Mutations in an antibody Fv against a Clostridium phage head-tail adaptor

The target was a putative SPP1-family phage head-tail adaptor from Clostridium, or possibly one domain of it.

Target sequence: MKIIDSGEFKHPIQIERLSSGVDEDNIPIEGWNDIIPNKIFRAKIKNMNGYEIIVAQGDTSINKKRFYIRYKKDLNLTTKDRIVYNKQFYNITYVSDIEEAHMYYEIVVELVN

The modelled site lay mostly on strands, with some adjoining loops, and mixed hydrophobic side chains with acidic, basic and neutral polar ones.

Starting heavy and light variable domains: VH: QVQLQESGPGLVKPSETLSLTCTVSGFSVSEYRLHWVRQAPGKGLEWLGVIFHEISDSSNTPFTSRLTISVDTSKNQFSLKLSSVTAADTAVYYCAREKGKAPDHWGQGTLVTVSS VL: EIVLTQSPDFQSVTPKEKVTITCRASQSVGNGLHWYQQKPDQSPKLLIKHASILLSGIPSRFSGSGSGTDFTLTINSLEAEDAATYYCQQSYNRQNTFGQGTKLEIK

Modelled complex:
């Protein structure tokens, strides 16, 4: 697995979960919440090429992106989570710990209309 | 002690840009989500938008093309610009800090009148 | 868009009586519903967050209940100082909304 240079993690994103979380005072809250309160993640972004889009979804009209973030234990990312980037919401369609190496998450997303 | 204070011109001509600044104390503008809300005379509260860390924002759908919210961390301020104003934009404008998903501290509000 | 509809729009009430104000959401907002009081020429004041959590310094005669789509603000034994307009606000997603308001006046 290739090591990603730390300077490539330059794009701020938020990761949200539709859940019963807690606020800063540990009061239960419901709705789309930060997976870690007020946490901004730094990501590397790579747009998917046309072939990858066709193979994965069969529809090339959807704006798709690939995010890489550093691994964090107990993050428990799933395809039910969403990313907020550049004032847009992106649904997560795929997430994995790359090669199970505990170094990076690969997160594939699609733009929410 | 947490405080927010709106400032800006009280009169704006139609078609021009309404520009307001909220100066905060007792917290940093980078710590919390920060809102703009307005209230036309005799009417209800209307949410305009929210900003967090100047990088992530959201706005009420009718305003998405006209509204810009920005943050100046060095002055501990955040600002509102609303372009192409009409008489319908005449309102008291409030800034507010969000804690736990709810705006818990509000500025005193500033009236902006849009008139020729 | 999530629309919040308050009822009633206006109520004239006698001191010491119990007042109930409702807020209905067009879709579920979980417990992401908050209540504000606004007196004339003043900014809104947060009373209750997350449907039922009373903020420090707010009189105990105020209470909130509900979840999902139906929410209630209750004022037990109304005081003259409670004459104000009351708003609900939802925080379920980034498109926040306010109810249209309920104005309480004292007879």
């Amino acid at each position: 697995m290739k090591i990603i240079d730390s300077g490539e993690f330059k794009h701020p994103i938020q990761i949200e979960r539709l859940s019963s979380g807690v606020d800063e005072d540990n009061i239960p809250i419901e709705g789309w919440n930060d997976i870690i309160p007020n946490k901004i993640f730094r990501a590397k972004i790579k747009n998917m090429n046309g072939y990858e889009i066709i193979v994965a979804q069969g529809d090339t009209s959807i704006n798709k992106k690939r995010f890489y973030i550093r691994y964090k234990k107990d993050l428990n990312l799933t395809t039910k989570d969403r990313i907020v980037y550049n004032k847009q919401f992106y649904n997560i369609t795929y997430v994995s710990d790359i090669e199970e190496a505990h170094m990076y998450y690969e997160i594939v997303v699609e733009l929410v209309n | 002690q947490v405080q927010l204070q709106e400032s800006g011109p009280g009169l704006v001509k139609p078609s021009e840009t309404l520009s307001l600044t909220c100066t905060v104390s007792g917290f940093s503008v980078s710590e919390y989500r920060l809102h703009w809300v307005r209230q036309a005379p005799g009417k209800g509260l209307e949410w305009l938008g929210v900003i967090f860390h100047e990088i992530s924002d959201s706005s009420n759908t009718p305003f998405t093309s006209r509204l810009t919210i920005s943050v100046d961390t060095s002055k501990n301020q955040f600002s509102l610009k609303l372009s192409s104003v009409t008489a319908a934009d005449t309102a008291v404008y409030y800034c507010a800090r969000e804690k736990g998903k709810a705006p818990d501290h509000w500025g005193q509000g500033t009236l902006v009148t849009v008139s020729s | 868009e999530i629309v919040l509809t308050q009822s009633p729009d206006f109520q004239s009430v006698t001191p010491k009586e119990k007042v109930t104000i409702t807020c209905r959401a067009s879709q579920s907002v979980g417990n992401g519903l908050h209540w504000y009081q606004q007196k004339p020429d003043q900014s809104p004041k947060l009373l209750i967050k997350h449907a039922s959590i009373l903020l420090s310094g707010i009189p105990s005669r105020f209470s909130g209940s509900g979840s999902g789509t139906d929410f209630t603000l209750t004022i037990n034994s109304l005081e003259a100082e409670d004459a104000a307009t009351y708003y609900c606000q939802q925080s379920y997603n980034r498109q926040n909304t306010f109810g249209q308001g309920t104005k309480l006046e004292i007879k």

Residues were numbered sequentially along each chain, without an antibody numbering scheme. All structures and binding effects were computed rather than measured, and they may be mistaken. Each round mutated the reference, meaning the best design so far. The first reference was the starting Fv, which could not be placed reliably on the target.

Round 1. Heavy Gly100 to Glu, in CDR-H3, was predicted to be neutral. The mutation added a negative charge and restricted a flexible backbone position, but neither version had a dependable binding geometry from which to read contacts. The reference was unchanged.

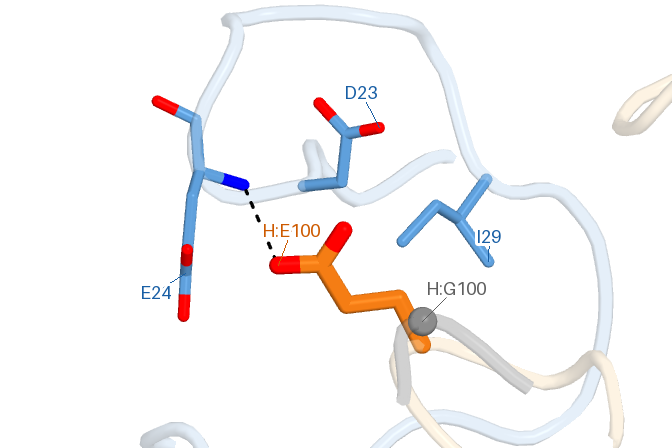
Heavy Gly100 to Glu, with the old residue in gray, the new side chain in orange and target Asp23, Glu24 and Ile29 in blue. Dashes in these pictures mark polar contacts in a single prediction; the text follows the consensus of the predictions, so the two can differ.

Round 2. With heavy Lys101 to Thr in CDR-H3 and light Gly30 to Arg in CDR-L1, computed binding went down. One loop lost a positive charge and another gained one. The placement of the Fv stayed uncertain, so contacts could not explain the decline, and both mutations were dropped.

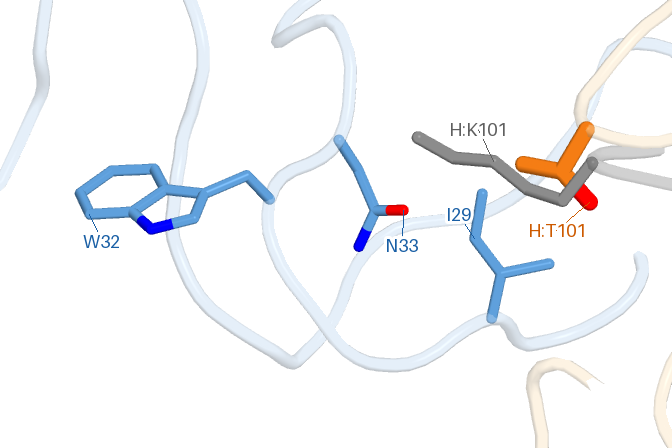
Heavy Lys101 to Thr, shown with target Ile29, Trp32 and Asn33.

Round 3. Light Asn93 to Val, in CDR-L3, was predicted to be tolerated, with no clear change in rank. The asparagine had no interpretable contacts, whereas the valine rested against target Trp32. An aliphatic side chain suits an aromatic ring, but the pairing brought no evident advantage and was not kept.

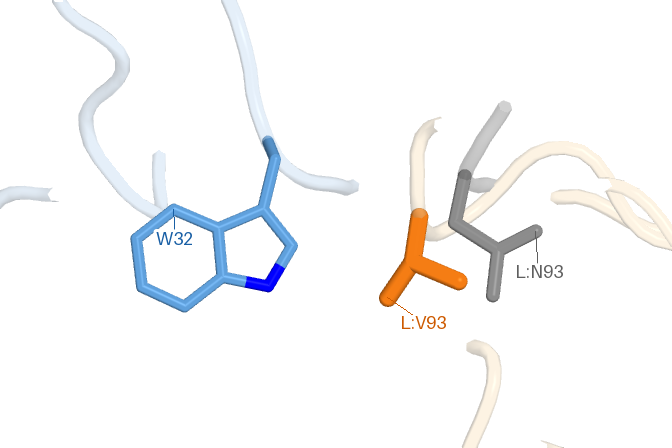
Light Asn93 to Val, beside target Trp32.

Round 4. Light Ile53 to Val in CDR-L2 and light Gln95 to Arg in CDR-L3 were together predicted to be strongly beneficial. Unlike the reference, this variant sat on the target in a defined way. Light Val53 met target Ile27, while light Arg95 hydrogen-bonded to the backbone of target Lys87 and lay against target Phe89. Arginine can reach a backbone carbonyl while covering an aromatic ring, which may have helped, although the two mutations were not separated. This variant became the reference.

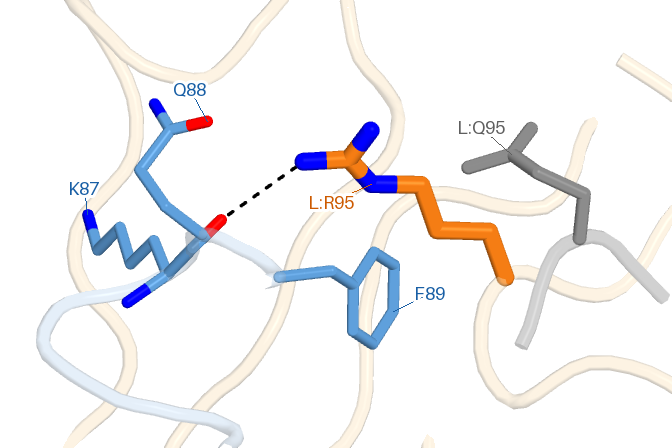
Light Gln95 to Arg, with target Lys87, Gln88 and Phe89.

Round 5. Heavy His53 to Asp in CDR-H2, combined with light Arg95 to Glu, sent computed binding sharply down. Heavy His53 had touched target Ile40, and light Arg95 had engaged target Lys87 and Phe89, but the variant had no reliable placement. Glutamate cannot donate arginine's hydrogen bond, a plausible cause that this pair alone could not establish. Neither mutation was kept.

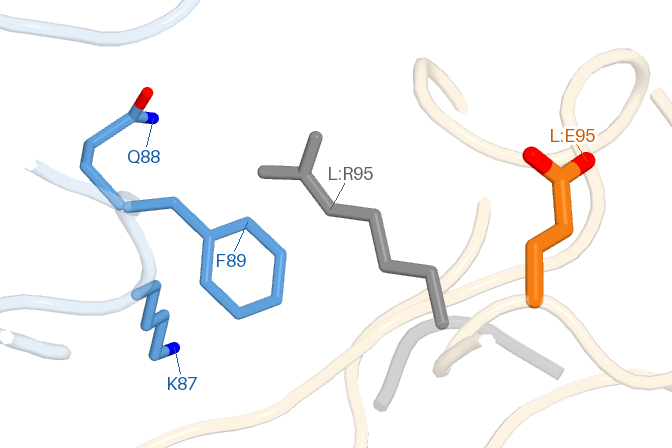
Light Arg95 to Glu, with target Lys87, Gln88 and Phe89.

Round 6. Heavy Arg33 to His in CDR-H1 and heavy Ile55 to Val in CDR-H2 were predicted to be neutral as a pair. Heavy Arg33 had formed a salt bridge with target Asp34, whereas histidine only grazed target Asn38. The valine kept isoleucine's packing against target Pro12 and Ile40. Elsewhere, light His50 lost a hydrogen bond to target Asp23, and light Arg94 gained a salt bridge to target Asp34, perhaps in compensation. The reference stayed.

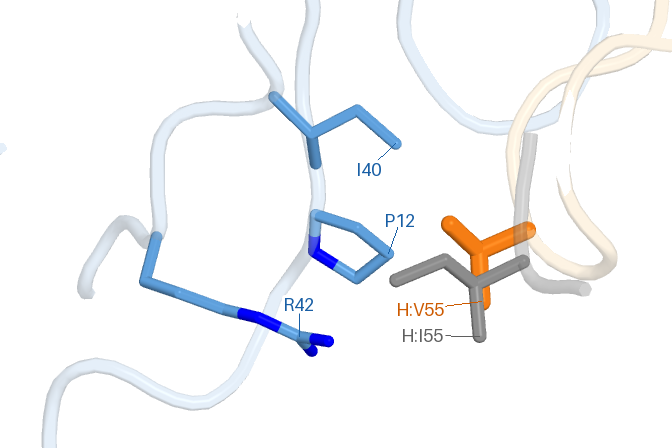
Heavy Ile55 to Val, near target Pro12, Ile40 and Arg42.

Round 7. The variant carrying heavy Ile55 to Val and light Asn93 to Ser underperformed in silico. Valine again preserved the contacts with target Pro12 and Ile40, but the shorter serine gave up asparagine's hydrogen bond to target Arg82. Light Tyr92 also lost its backbone pairing with target Trp32, although light Arg94 gained the bridge to target Asp34. A disturbed CDR-L3 seemed the likelier cause, and the pair was set aside.

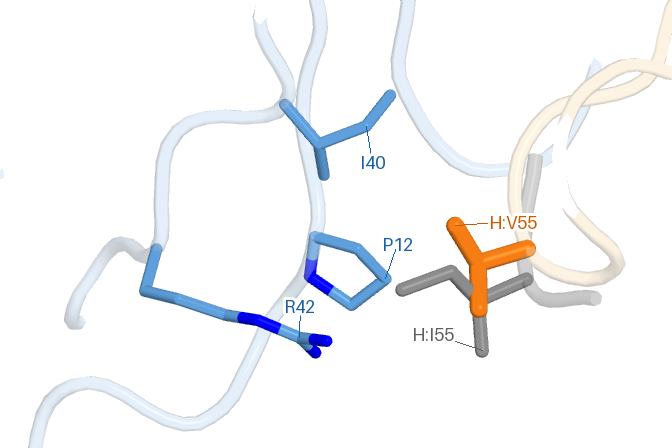
Heavy Ile55 to Val, drawn with target Pro12, Ile40 and Arg42.

Round 8. Light Arg94 to Tyr, in CDR-L3, was predicted to be severely damaging. The arginine had hydrogen-bonded to target Gln14, formed a salt bridge with target Glu16 and lain across target Val84 and Phe89. With tyrosine, the Fv could no longer be positioned with confidence. An uncharged ring probably could not replace that combination of charge and flexible reach, and arginine was retained.

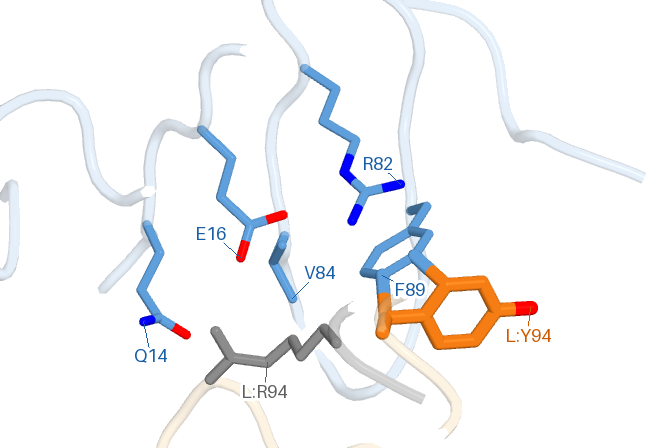
Light Arg94 to Tyr, among target Gln14, Glu16, Arg82, Val84 and Phe89.

Round 9. Heavy Arg33 to Lys was predicted to be highly advantageous. Lysine kept the salt bridge with target Asp34 and added a hydrogen bond to target Asn38, which also gained one from the backbone of heavy Glu31. The compact ammonium group apparently fitted here better than the broad guanidinium, while supplying a charge that histidine largely lacks. This variant became the reference.

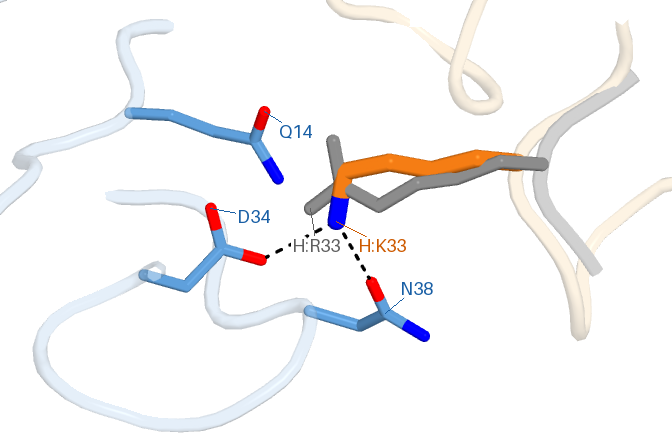
Heavy Arg33 to Lys, with target Gln14, Asp34 and Asn38.

Round 10. After heavy Glu54 to Ala in CDR-H2 and light Val53 to Leu, computed binding went down steeply. The glutamate had lain against target Pro12 and formed a salt bridge with target Arg42, while alanine made no lasting contact. Leucine, like valine, still met target Ile27. Heavy Ser56 gained a hydrogen bond to target Gln14, but heavy Glu31 and Lys33 lost theirs to target Asn38, and heavy Ile55 left target Ile13. The losses pointed toward the heavy mutation, and neither was adopted.

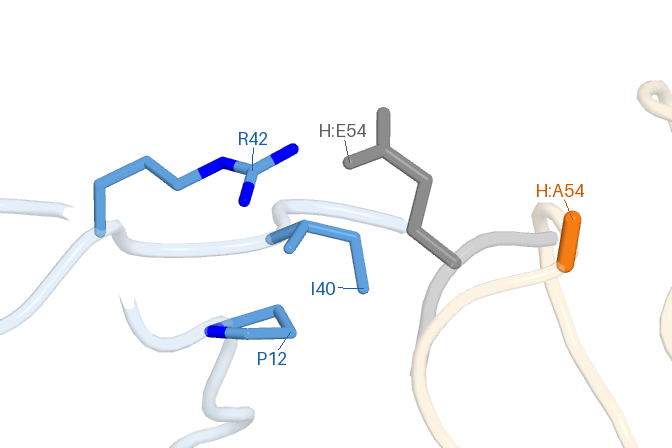
Heavy Glu54 to Ala, with target Pro12, Ile40 and Arg42.

Round 11. Heavy Glu54 to Gln, made alone, underperformed by a wide margin in silico. Despite its similar size, glutamine held neither target Pro12 nor Arg42, and the same neighbouring contacts with target Asn38 and Ile13 disappeared. Together with the alanine result, this suggested that the negative charge anchored CDR-H2 and steadied nearby CDR-H1. Glutamate remained in the reference.

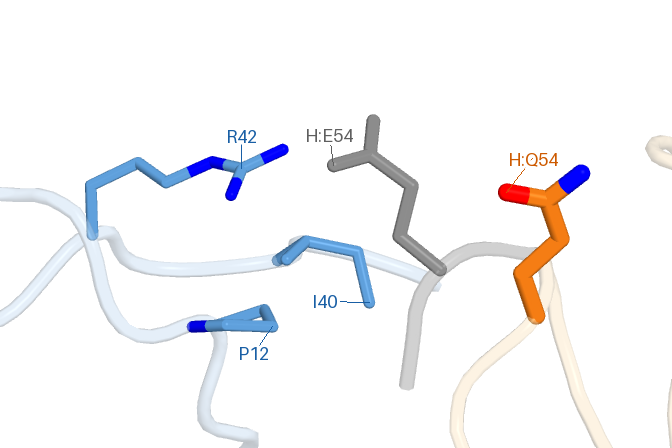
Heavy Glu54 to Gln, with target Pro12, Ile40 and Arg42.

Round 12. Heavy Ile55 to Leu and heavy Asp57 to Ser, both in CDR-H2, were predicted to be strongly deleterious. Isoleucine had covered target Pro12, Ile13, Gln14 and Ile40, of which leucine reached only Ile40. Serine merely brushed target Lys87, where aspartate had made a salt bridge. The hydrogen bonds to target Asn38 and the contact of heavy Phe52 with target Ile40 also went, despite gains at target Gln14, Ile27 and Ile29. Altered branching, lost charge or both could have been responsible, and the variant was discarded.

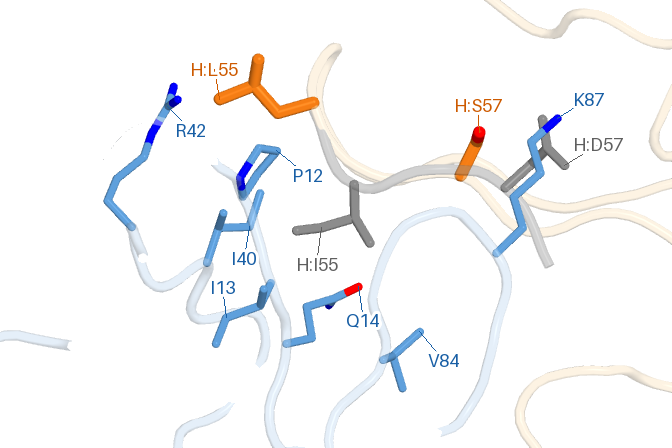
Heavy Ile55 to Leu and heavy Asp57 to Ser, with target Pro12, Ile13, Gln14, Ile40 and Lys87.

Round 13. With heavy Asp57 to Tyr and light Arg94 to His, computed binding fell far below that of the reference. Histidine retained only target Phe89 among arginine's partners. The tyrosine left target Lys87, packing instead against target Gln14, Val84 and Phe89 and hydrogen-bonding to target Glu16. Covering this surface apparently did not replace the salt bridges to target Glu16 and Lys87. Among other shifts, heavy Lys99 gained a bridge to target Asp25, and the hydrogen bonds to target Asn38 were lost. The reference stood.

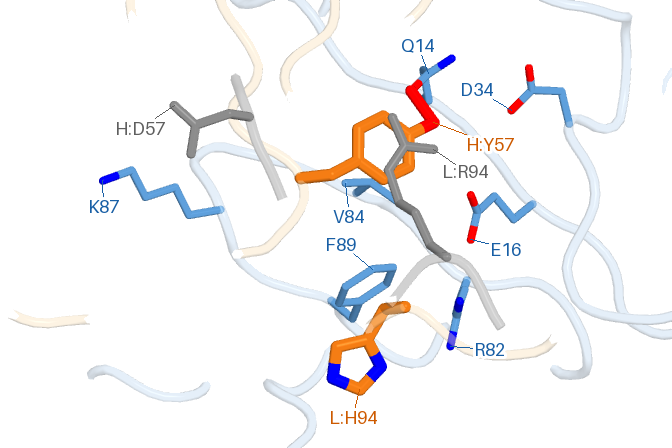
Light Arg94 to His and heavy Asp57 to Tyr, with target Gln14, Glu16, Val84, Lys87 and Phe89.

Round 14. Heavy Ile55 to Val on its own was predicted to be neutral. Valine touched the same target residues, Pro12, Ile13, Gln14 and Ile40, and heavy Phe52 gained contact with target Gln14. Isoleucine and valine both branch at the beta carbon, and that shape may have mattered more than the extra carbon. The reference did not change.

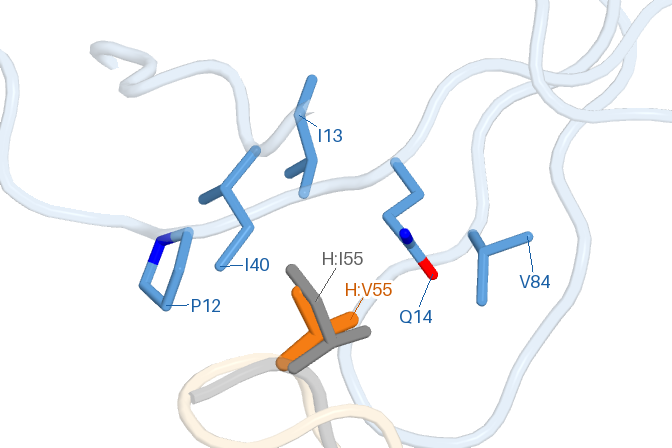
Heavy Ile55 to Val, with target Pro12, Ile13, Gln14, Ile40 and Val84.

Round 15. Heavy His53 to Asp together with heavy Ile55 to Val outperformed the reference in silico. Aspartate lay against target Ile40 as histidine had, valine kept its partners, and heavy Phe52 again reached target Gln14. Since valine alone had been neutral, the gain appeared to depend on the aspartate, although the contacts did not show why. This also made light Arg95 to Glu the likelier cause of the decline in round 5. Both heavy mutations entered the reference.

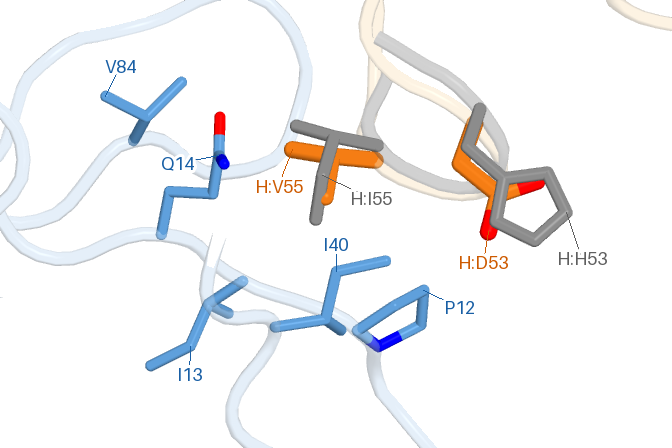
Heavy Ile55 to Val and heavy His53 to Asp, with target Pro12, Ile13, Gln14 and Ile40.

Round 16. Heavy Ser56 to Arg in CDR-H2 and light Val29 to Asp in CDR-L1 were predicted to be very damaging. The serine had sat against target Asn86 and hydrogen-bonded to the backbone of target Lys87, while the valine had only skimmed target Glu30. The variant had no trustworthy placement. Arginine may have crowded the interface, or aspartate may have unsettled a loop position that usually faces inward. Both were dropped.

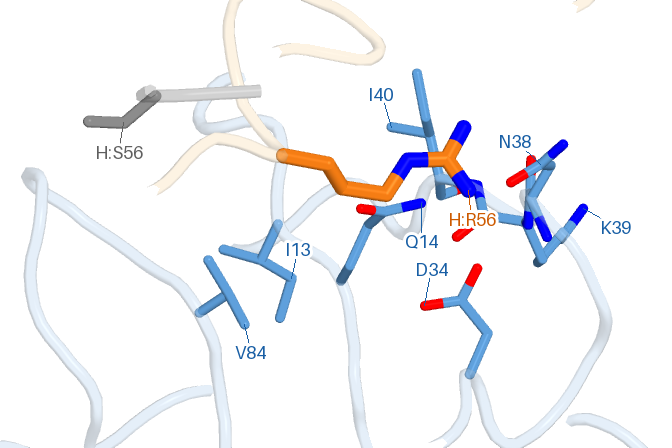
Heavy Ser56 to Arg, overlaid on the earlier design's pose, with target Ile13, Gln14, Asp34, Asn38 and Ile40.

The best design overall came from round 15 and far outperformed the start in silico, with a confidently modelled interface. It carried heavy Arg33 to Lys, His53 to Asp and Ile55 to Val, along with light Ile53 to Val and Gln95 to Arg.

Final sequences: VH: QVQLQESGPGLVKPSETLSLTCTVSGFSVSEYKLHWVRQAPGKGLEWLGVIFDEVSDSSNTPFTSRLTISVDTSKNQFSLKLSSVTAADTAVYYCAREKGKAPDHWGQGTLVTVSS VL: EIVLTQSPDFQSVTPKEKVTITCRASQSVGNGLHWYQQKPDQSPKLLIKHASVLLSGIPSRFSGSGSGTDFTLTINSLEAEDAATYYCQQSYNRRNTFGQGTKLEIK

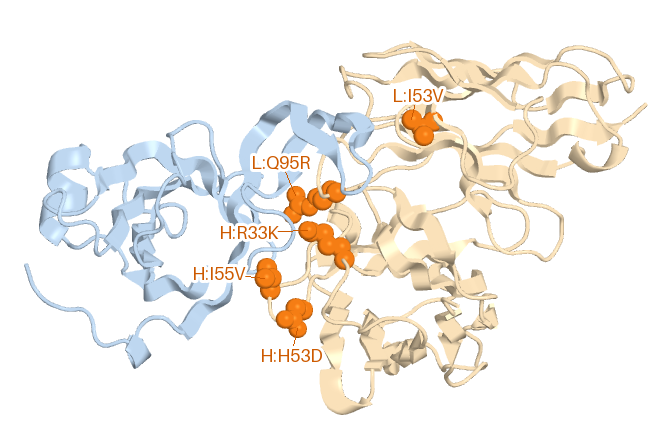
The whole final complex, with the target in pale blue, the binder in pale orange and side chains that differ from the start as orange spheres.

The predictions favored a binder that matched the target's charges locally. On the heavy chain, this meant lysine at 33 for target Asp34 and Asn38, glutamate at 54 for target Arg42 and, on evidence from paired mutations, aspartate at 57 for target Lys87. They accepted either beta-branched hydrophobic residue at heavy 55, over target Pro12 and Ile40, and preferred aspartate at heavy 53 alongside the valine. On the light chain, they favored arginines at 94 and 95, which reached target Glu16 and the Lys87 backbone respectively and shared target Phe89. Support was less direct for a small hydrogen-bonding residue at heavy 56, asparagine at light 93 and valine at light 53. The changes to avoid, by these predictions, were removing the charge at heavy 54 or light 94 and probably reversing it at light 95, since neither a similar size nor an aromatic ring made up for a lost charged partner.